Minibinder variants against a Leptospira chemotaxis protein

The target, a chemotaxis protein from Leptospira: MTSKNPIDTVKLLDDIKKTATQVLKKDVSTYSGFSEKQLKDIAKQAAELQAGIIKGEVSKESEEYFSQGIKDMTVNFANTLEGLALVTVEKLWNAIVDVVWEAVEKGIGASLPKPK

The starting binder, 73 residues long: MSEEKRRMIERMKRNRRAQRAIYNRDFEKAMAIVDAKAKKYGVTDEGELALALKNKKMADEGFDLSLEIIDAL

A model of the two together, with the target as the first chain:
């Protein structure tokens, strides 16, 4: 079974960069510590979680683990940037998680609880 | 390098190591769930296992990369 709205990882990466830039009010790619690879991996993990849910490879017992994994990598990206106040780090990863979750939910046609 | 920056780098590294430890504990819990289900049903959900192992590898690579980046700040 395939998703009606499969994640386009290139588009999701671009959406993540845009929302990050909006939060920071400065191009996120100009920050010391910026890693496009980390964002590409987040987008890839989101696409794989979406596909896994559709294929029935993500049980209810393990859904939290996979969801937490994506959040952890998003938090990891945000905490690798130099010079952000802790409040800004929190705003940043929350905004990225929101964009990622919207993309996953579109493809599965259902709500996916965010971890924590 | 300034003392302020040195302290920032050490704080960032300590934070990344602490989060990695939490992730590893969560991974061990996930593997215990997979193992328990395999014993109960006599068969491993190979798709779920493969996905979990792939995520673990990506997470390890992500934590390694962050520490490398922070060291170079």
């Amino acid at each position: 079974m395939t998703s009606k709205n499969p994640i386009d990882t290139v588009k999701l990466l671009d959406d993540i960069k845009k929302t990050a830039t909006q939060v920071l009010k400065k191009d996120v790619s100009t920050y010391s510590g910026f890693s496009e690879k980390q964002l590409k991996d987040i987008a890839k993990q989101a696409a794989e979680l979406q596909a896994g849910i559709i294929k029935g490879e993500v049980s209810k017992e393990s859904e939290e683990y996979f969801s937490q994994g994506i959040k952890d990598m998003t938090v990891n990206f945000a905490n690798t940037l130099e010079g952000l106040a802790l409040v800004t780090v929190e705003k940043l990863w929350n905004a990225i998680v929101d964009v990622v979750w919207e993309a996953v939910e579109k493809g599965i046609g259902a709500s996916l609880p965010k971890p924590k | 390098m300034s003392e302020e920056k040195r302290r920032m780098i050490e704080r960032m590294k300590r934070n990344r190591r602490a989060q990695r430890a939490i992730y590893n504990r969560d991974f061990e819990k996930a593997m215990a769930i997979v193992d328990a289900k395999a014993k109960k049903y006599g068969v491993t959900d190979e798709g779920e296992l493969a996905l979990a192992l792939k995520n673990k590898k990506m997470a390890d690579e992500g934590f390694d990369l962050s520490l490398e980046i922070i060291d170079a700040l």

The site was mostly helical. The binder's first helix ran past target Glu82, Thr80, Asn76 and Tyr65, and its second crossed target Ser59, Phe66, Gln45 and Gln38 before returning to Thr80. All structures and binding effects here came from computation, not measurement. Each design was made from and compared with the current lead, initially the starting binder.

Changing binder isoleucine 33 to arginine and methionine 58 to tyrosine was predicted to weaken the interaction greatly. Ile33 had only grazed target Glu61, while Met58 had rested against target Asp41, Lys44 and Gln45. The variant could not be placed reliably. A rigid ring may not have fitted where flexible methionine did, but neither substitution was tested alone.

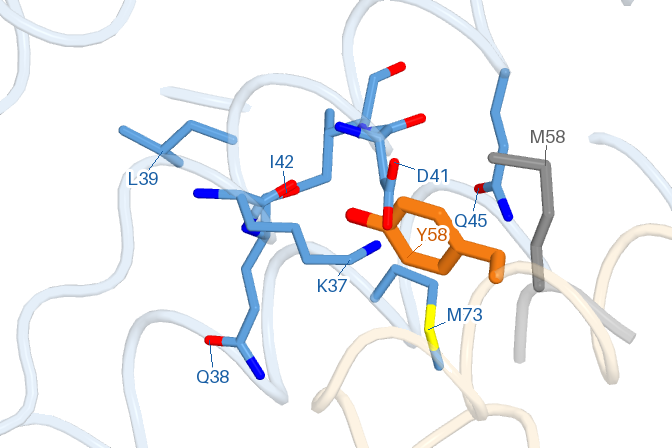
Methionine 58 to tyrosine, overlaid on the earlier pose near target Asp41 and Gln45, with the old side chain gray, the new one orange and target residues blue. Each close-up shows one of several predicted models, with close polar atoms joined by dashes; some don't hold up in repeat predictions, and the text doesn't count them.

With binder lysine 56 changed to glutamate and leucine 73 to lysine, predicted affinity fell sharply. Lys56 had brushed target Tyr65, and the terminal Leu73 had lain against target Ser32 and Glu82. No dependable complex emerged, and those modest contacts did not explain so large a loss.

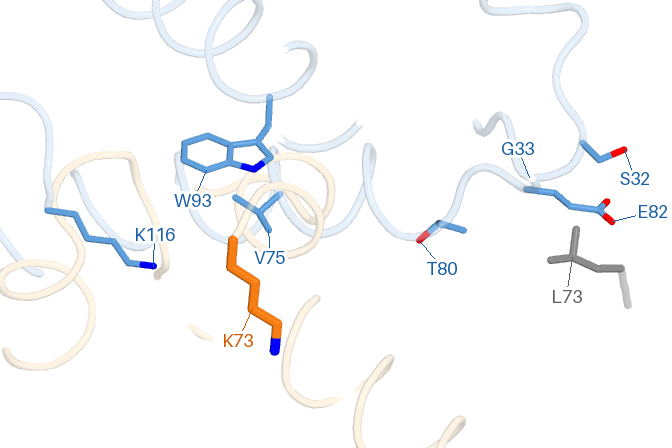
Leucine 73 to lysine, overlaid on the earlier pose near target Ser32, Gly33 and Glu82.

The design with glycine 47 to proline and asparagine 55 to phenylalanine, both in the second helix, was predicted to bind better and became the current lead. Asn55 had contacted target Phe66, whereas Phe55 sat among target Gln45, Glu48, Leu49, Tyr65, Phe66 and Ile70. Pro47 settled against target Glu57, which glycine had hardly reached. Filling a largely hydrophobic pocket with an aromatic ring was a plausible source of the gain, though proline may also have helped by stiffening the backbone.

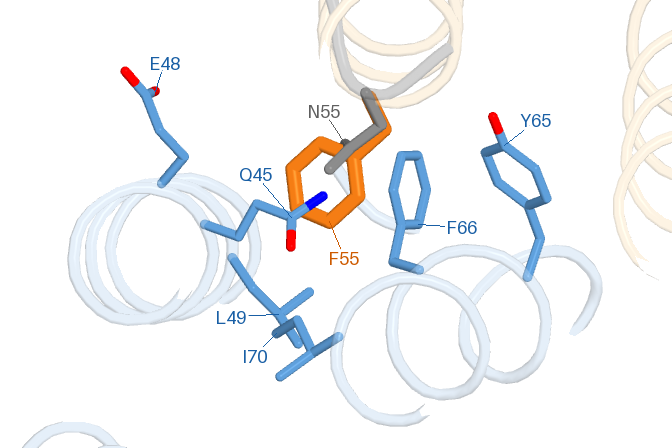
Asparagine 55 to phenylalanine among target Gln45, Glu48, Leu49, Tyr65, Phe66 and Ile70.

As for binder glutamate 48 to threonine with phenylalanine 55 to leucine, modelled binding was far worse. Binder Glu48 had hydrogen-bonded to target Ser59 and Ser62, and Phe55 had occupied the pocket beside target Phe66. The variant had no trustworthy placement. The smaller leucine may have underfilled the pocket, although its effect could not be separated from threonine's.

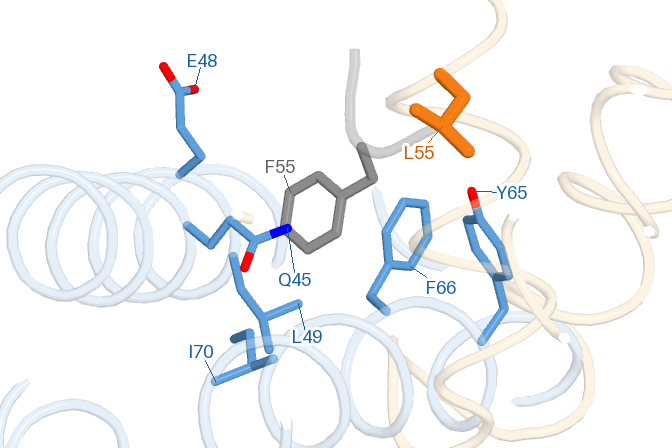
Phenylalanine 55 to leucine, overlaid on the earlier pose among target Leu49, Tyr65, Phe66 and Ile70.

Substituting binder methionine 12 to threonine and glutamate 48 to valine left the current lead the better predicted binder by a wide margin. Met12 had leaned on target Thr80, and binder Glu48 had bonded to target Ser59 and Ser62. Shortening side chains at both ends of the interface may have removed too much support, but the new arrangement was too uncertain to tell.

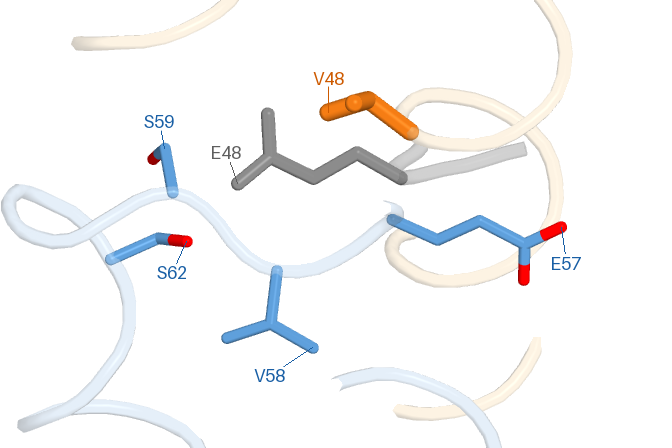
Binder glutamate 48 to valine, overlaid on the earlier pose near target Glu57, Val58, Ser59 and Ser62.

Given arginine 16 to methionine in the first helix, binding was expected to improve, and this design became the current lead. Arg16 had hydrogen-bonded to target Asn76 and contacted target Asn79, while Met16 scarcely met Asn76. Nearby, however, binder Gln19 gained packing against target Asp72 and Val75, and binder Tyr23 against target Gly69. Despite some losses on the second helix, removing the bulky, charged arginine may have let the first sit more snugly.

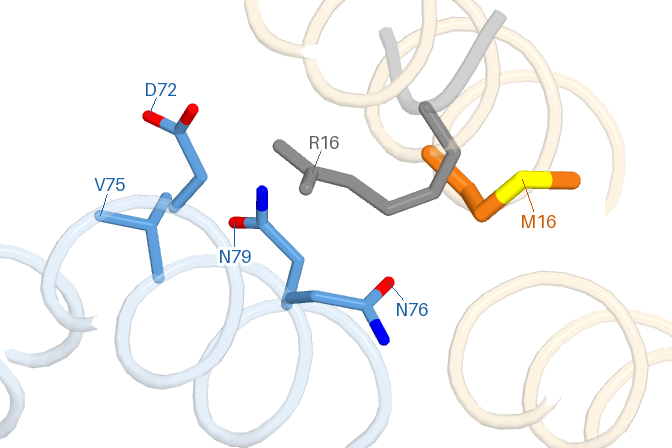
Arginine 16 to methionine near target Asp72, Val75, Asn76 and Asn79.

Changing binder phenylalanine 63 to leucine and serine 66 to alanine weakened the computed interaction. Phe63 had covered target Met73 and Asn76, and Ser66 had hydrogen-bonded to target Gln38, Asn76 and Thr80. Both replacements made only faint contact. Losing the ring, the hydroxyl or both could have accounted for the decline.

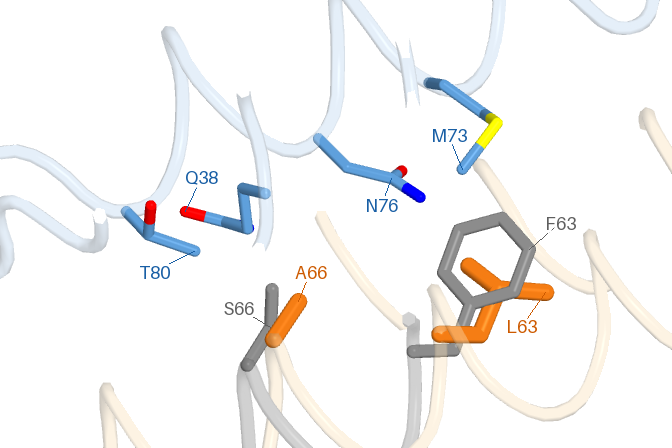
Serine 66 to alanine and phenylalanine 63 to leucine near target Gln38, Met73, Asn76 and Thr80.

After binder methionine 12 to histidine and proline 47 to asparagine, predicted affinity was about maintained, and the current lead stayed. His12 exchanged target Thr80 for Glu82, Gly83 and a hydrogen bond to the Val87 backbone, while Asn47 kept the contact with target Glu57. The salt bridge from binder Lys5 to target Glu82 disappeared, so gains and losses may have cancelled.

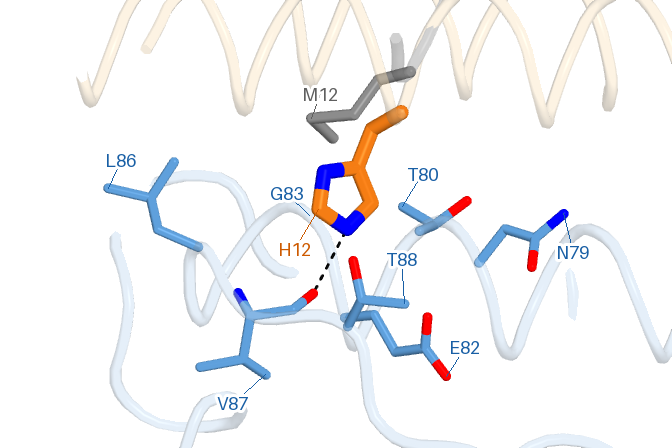
Methionine 12 to histidine near target Thr80, Glu82, Gly83 and Val87.

The design with binder glutamate 48 to serine and leucine 73 to tyrosine was predicted to bind about as well as the current lead and was not kept. Ser48 retained a hydrogen bond to target Ser62 and made a backbone bond with target Glu57, but let go of target Ser59. Tyr73 bonded to the backbone of target Ser32, Gly33 and Thr80. Exposed hydrogen bonds compete with water, which may be why these brought no net benefit.

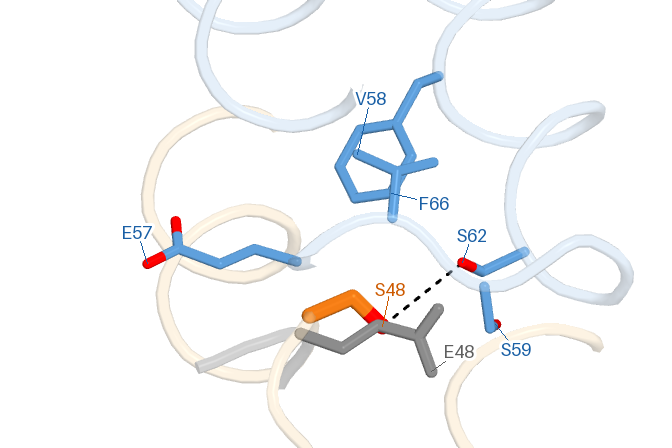
Binder glutamate 48 to serine near target Glu57, Ser59 and Ser62.

For binder glutamate 48 to leucine with alanine 52 to isoleucine, the prediction was better binding, making this the current lead. Leu48 gave up the hydrogen bonds to target Ser59 and Ser62 and nestled against target Ser62 and Phe66. Ile52 kept alanine's contacts with target Tyr65 and Phe66 using a larger side chain. Together they probably buried this aromatic patch more fully.

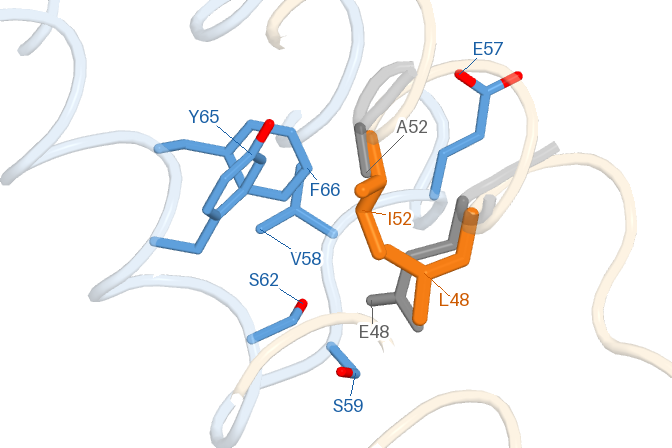
Binder glutamate 48 to leucine and alanine 52 to isoleucine near target Ser59, Ser62, Tyr65 and Phe66.

Changing isoleucine 33 to leucine in the first helix left the predicted interaction essentially alone, and the current lead stood. Leu33 touched target Glu61, as isoleucine had, and also reached target Ser62. That extra contact at the polar rim apparently added little.

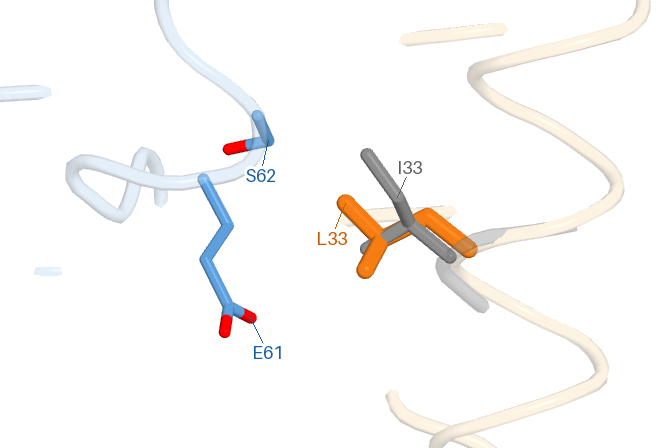
Isoleucine 33 to leucine beside target Glu61 and Ser62.

Following binder leucine 48 to isoleucine, computed affinity held about level, and leucine was retained. Ile48 added target Val58 to the contacts with Ser62 and Phe66, while binder Phe55 lost touch with target Leu49. Either hydrophobic shape seemed to serve, so branching near the backbone was an unlikely sole explanation for the earlier threonine and valine results.

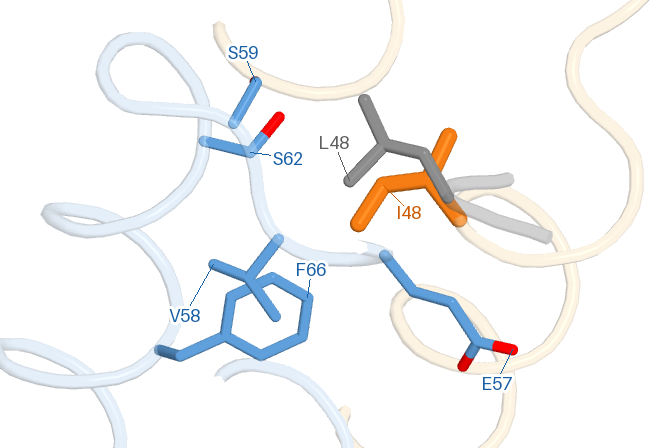
Leucine 48 to isoleucine near target Val58, Ser62 and Phe66.

The binder isoleucine 33 to aspartate design was modelled to bind about as well as the current lead and was set aside. Asp33 had no lasting target contact, while binder Lys37 formed a salt bridge with target Glu61, isoleucine's former partner. Packing from position 33 appeared dispensable.

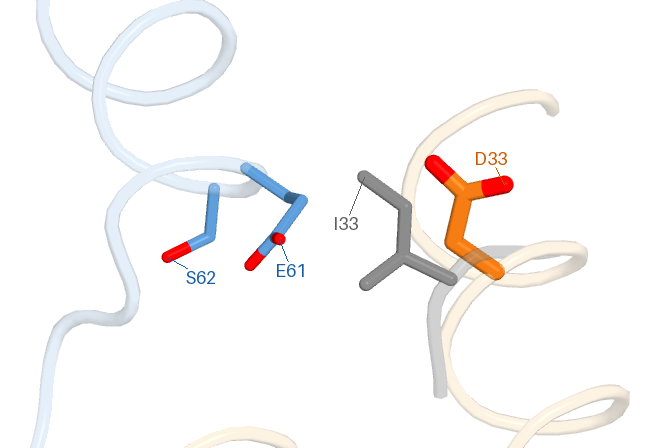
Isoleucine 33 to aspartate with target Glu61 and Ser62.

In the case of binder phenylalanine 27 to glycine with isoleucine 33 to valine, predicted binding was far worse. Gly27 hardly reached target Tyr65, where the ring had rested, and binder Ile52 and Phe55 also lost interactions with that tyrosine. Val33 only skimmed target Glu61. Since position 33 had tolerated leucine and aspartate, the likelier cause was glycine, which removed an aromatic contact and tends to loosen helices.

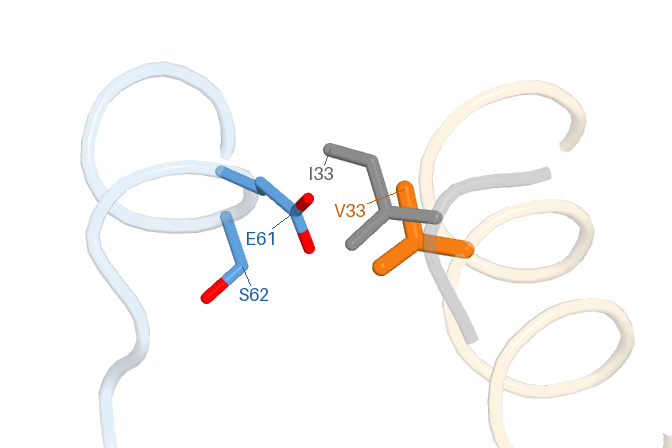
Isoleucine 33 to valine beside target Glu61 and Ser62.

Substituting lysine 5 to tyrosine and aspartate 26 to glutamate in the first helix left the current lead the better predicted binder. Tyr5 lay against target Glu82 but could not replace lysine's salt bridge, and binder Met8 lost its contact there. Asp26 had been close to target Asp72, and Glu26 approached another acid, target Glu64. The design may have surrendered an attraction without escaping a repulsion.

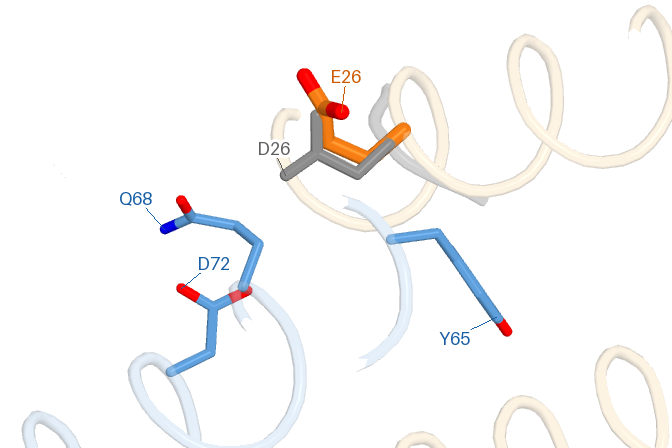
Aspartate 26 to glutamate with target Tyr65, Gln68 and Asp72.

Given isoleucine 70 to threonine near the end of the second helix, binding was expected to be much the same, and the current lead remained. Both side chains merely grazed target Thr80, consistent with a peripheral position. Several binder contacts with target Gln38 dropped away without evident cost.

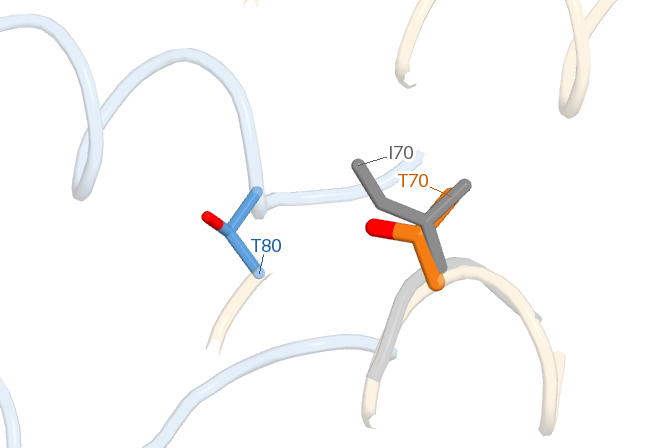
Binder isoleucine 70 to threonine beside target Thr80.

Changing binder isoleucine 22 to threonine and alanine 59 to phenylalanine weakened the predicted interaction. Thr22 lost isoleucine's slight contact with target Asp72. Ala59 had sat lightly by target Gln45 and Met73, whereas Phe59 pressed on target Asp72, a poor partner for a nonpolar ring. Binder Lys5 and Met12 lost their respective holds on target Glu82 and Thr80, suggesting that the added bulk may have shifted the binder.

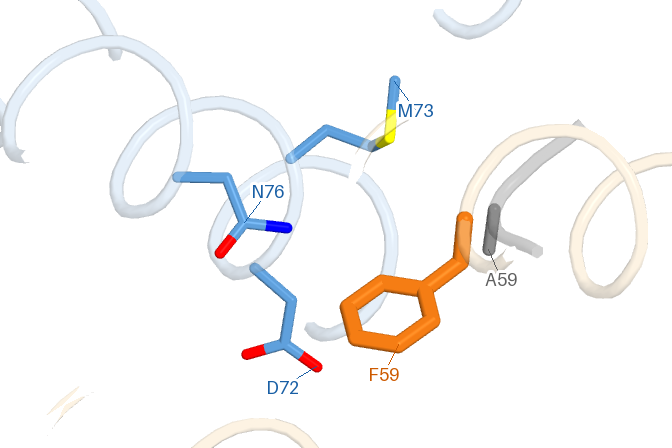
Alanine 59 to phenylalanine near target Asp72, Met73 and Asn76.

The best design overall carried arginine 16 to methionine, glycine 47 to proline, glutamate 48 to leucine, alanine 52 to isoleucine and asparagine 55 to phenylalanine. It was predicted to bind far better than the start, and its interface was modelled with confidence.

Its sequence: MSEEKRRMIERMKRNMRAQRAIYNRDFEKAMAIVDAKAKKYGVTDEPLLALILKFKKMADEGFDLSLEIIDAL

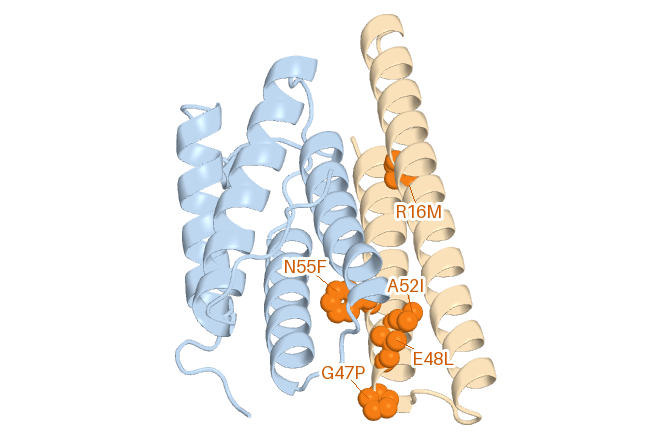
The whole final complex, with the target pale blue, the binder pale orange and side chains that differ from the start as orange spheres.

The predictions favored hydrophobic cover over target Tyr65 and Phe66. On the binder, that meant phenylalanine at 55 in the adjoining pocket, aromatic residues at 23 and 27, leucine or isoleucine at 48, and isoleucine at 52. Further along, the best design kept Met58, Phe63, a serine hydroxyl at 66 for target Asn76 and Thr80, and a positive Lys5 opposite target Glu82. Methionine was preferred to arginine at binder position 16, while 33 and 70 tolerated the single substitutions tried.

The predictions argued against shrinking the binder's rings at 27, 55 and 63, removing the hydroxyl at 66 or the charge at 5, and putting large aromatics at 58 or 59. They also disfavored glutamate at 56 with lysine at 73, and threonine at 12 with valine at 48. All of these cautions came from paired substitutions, so blame on any single position remained an inference.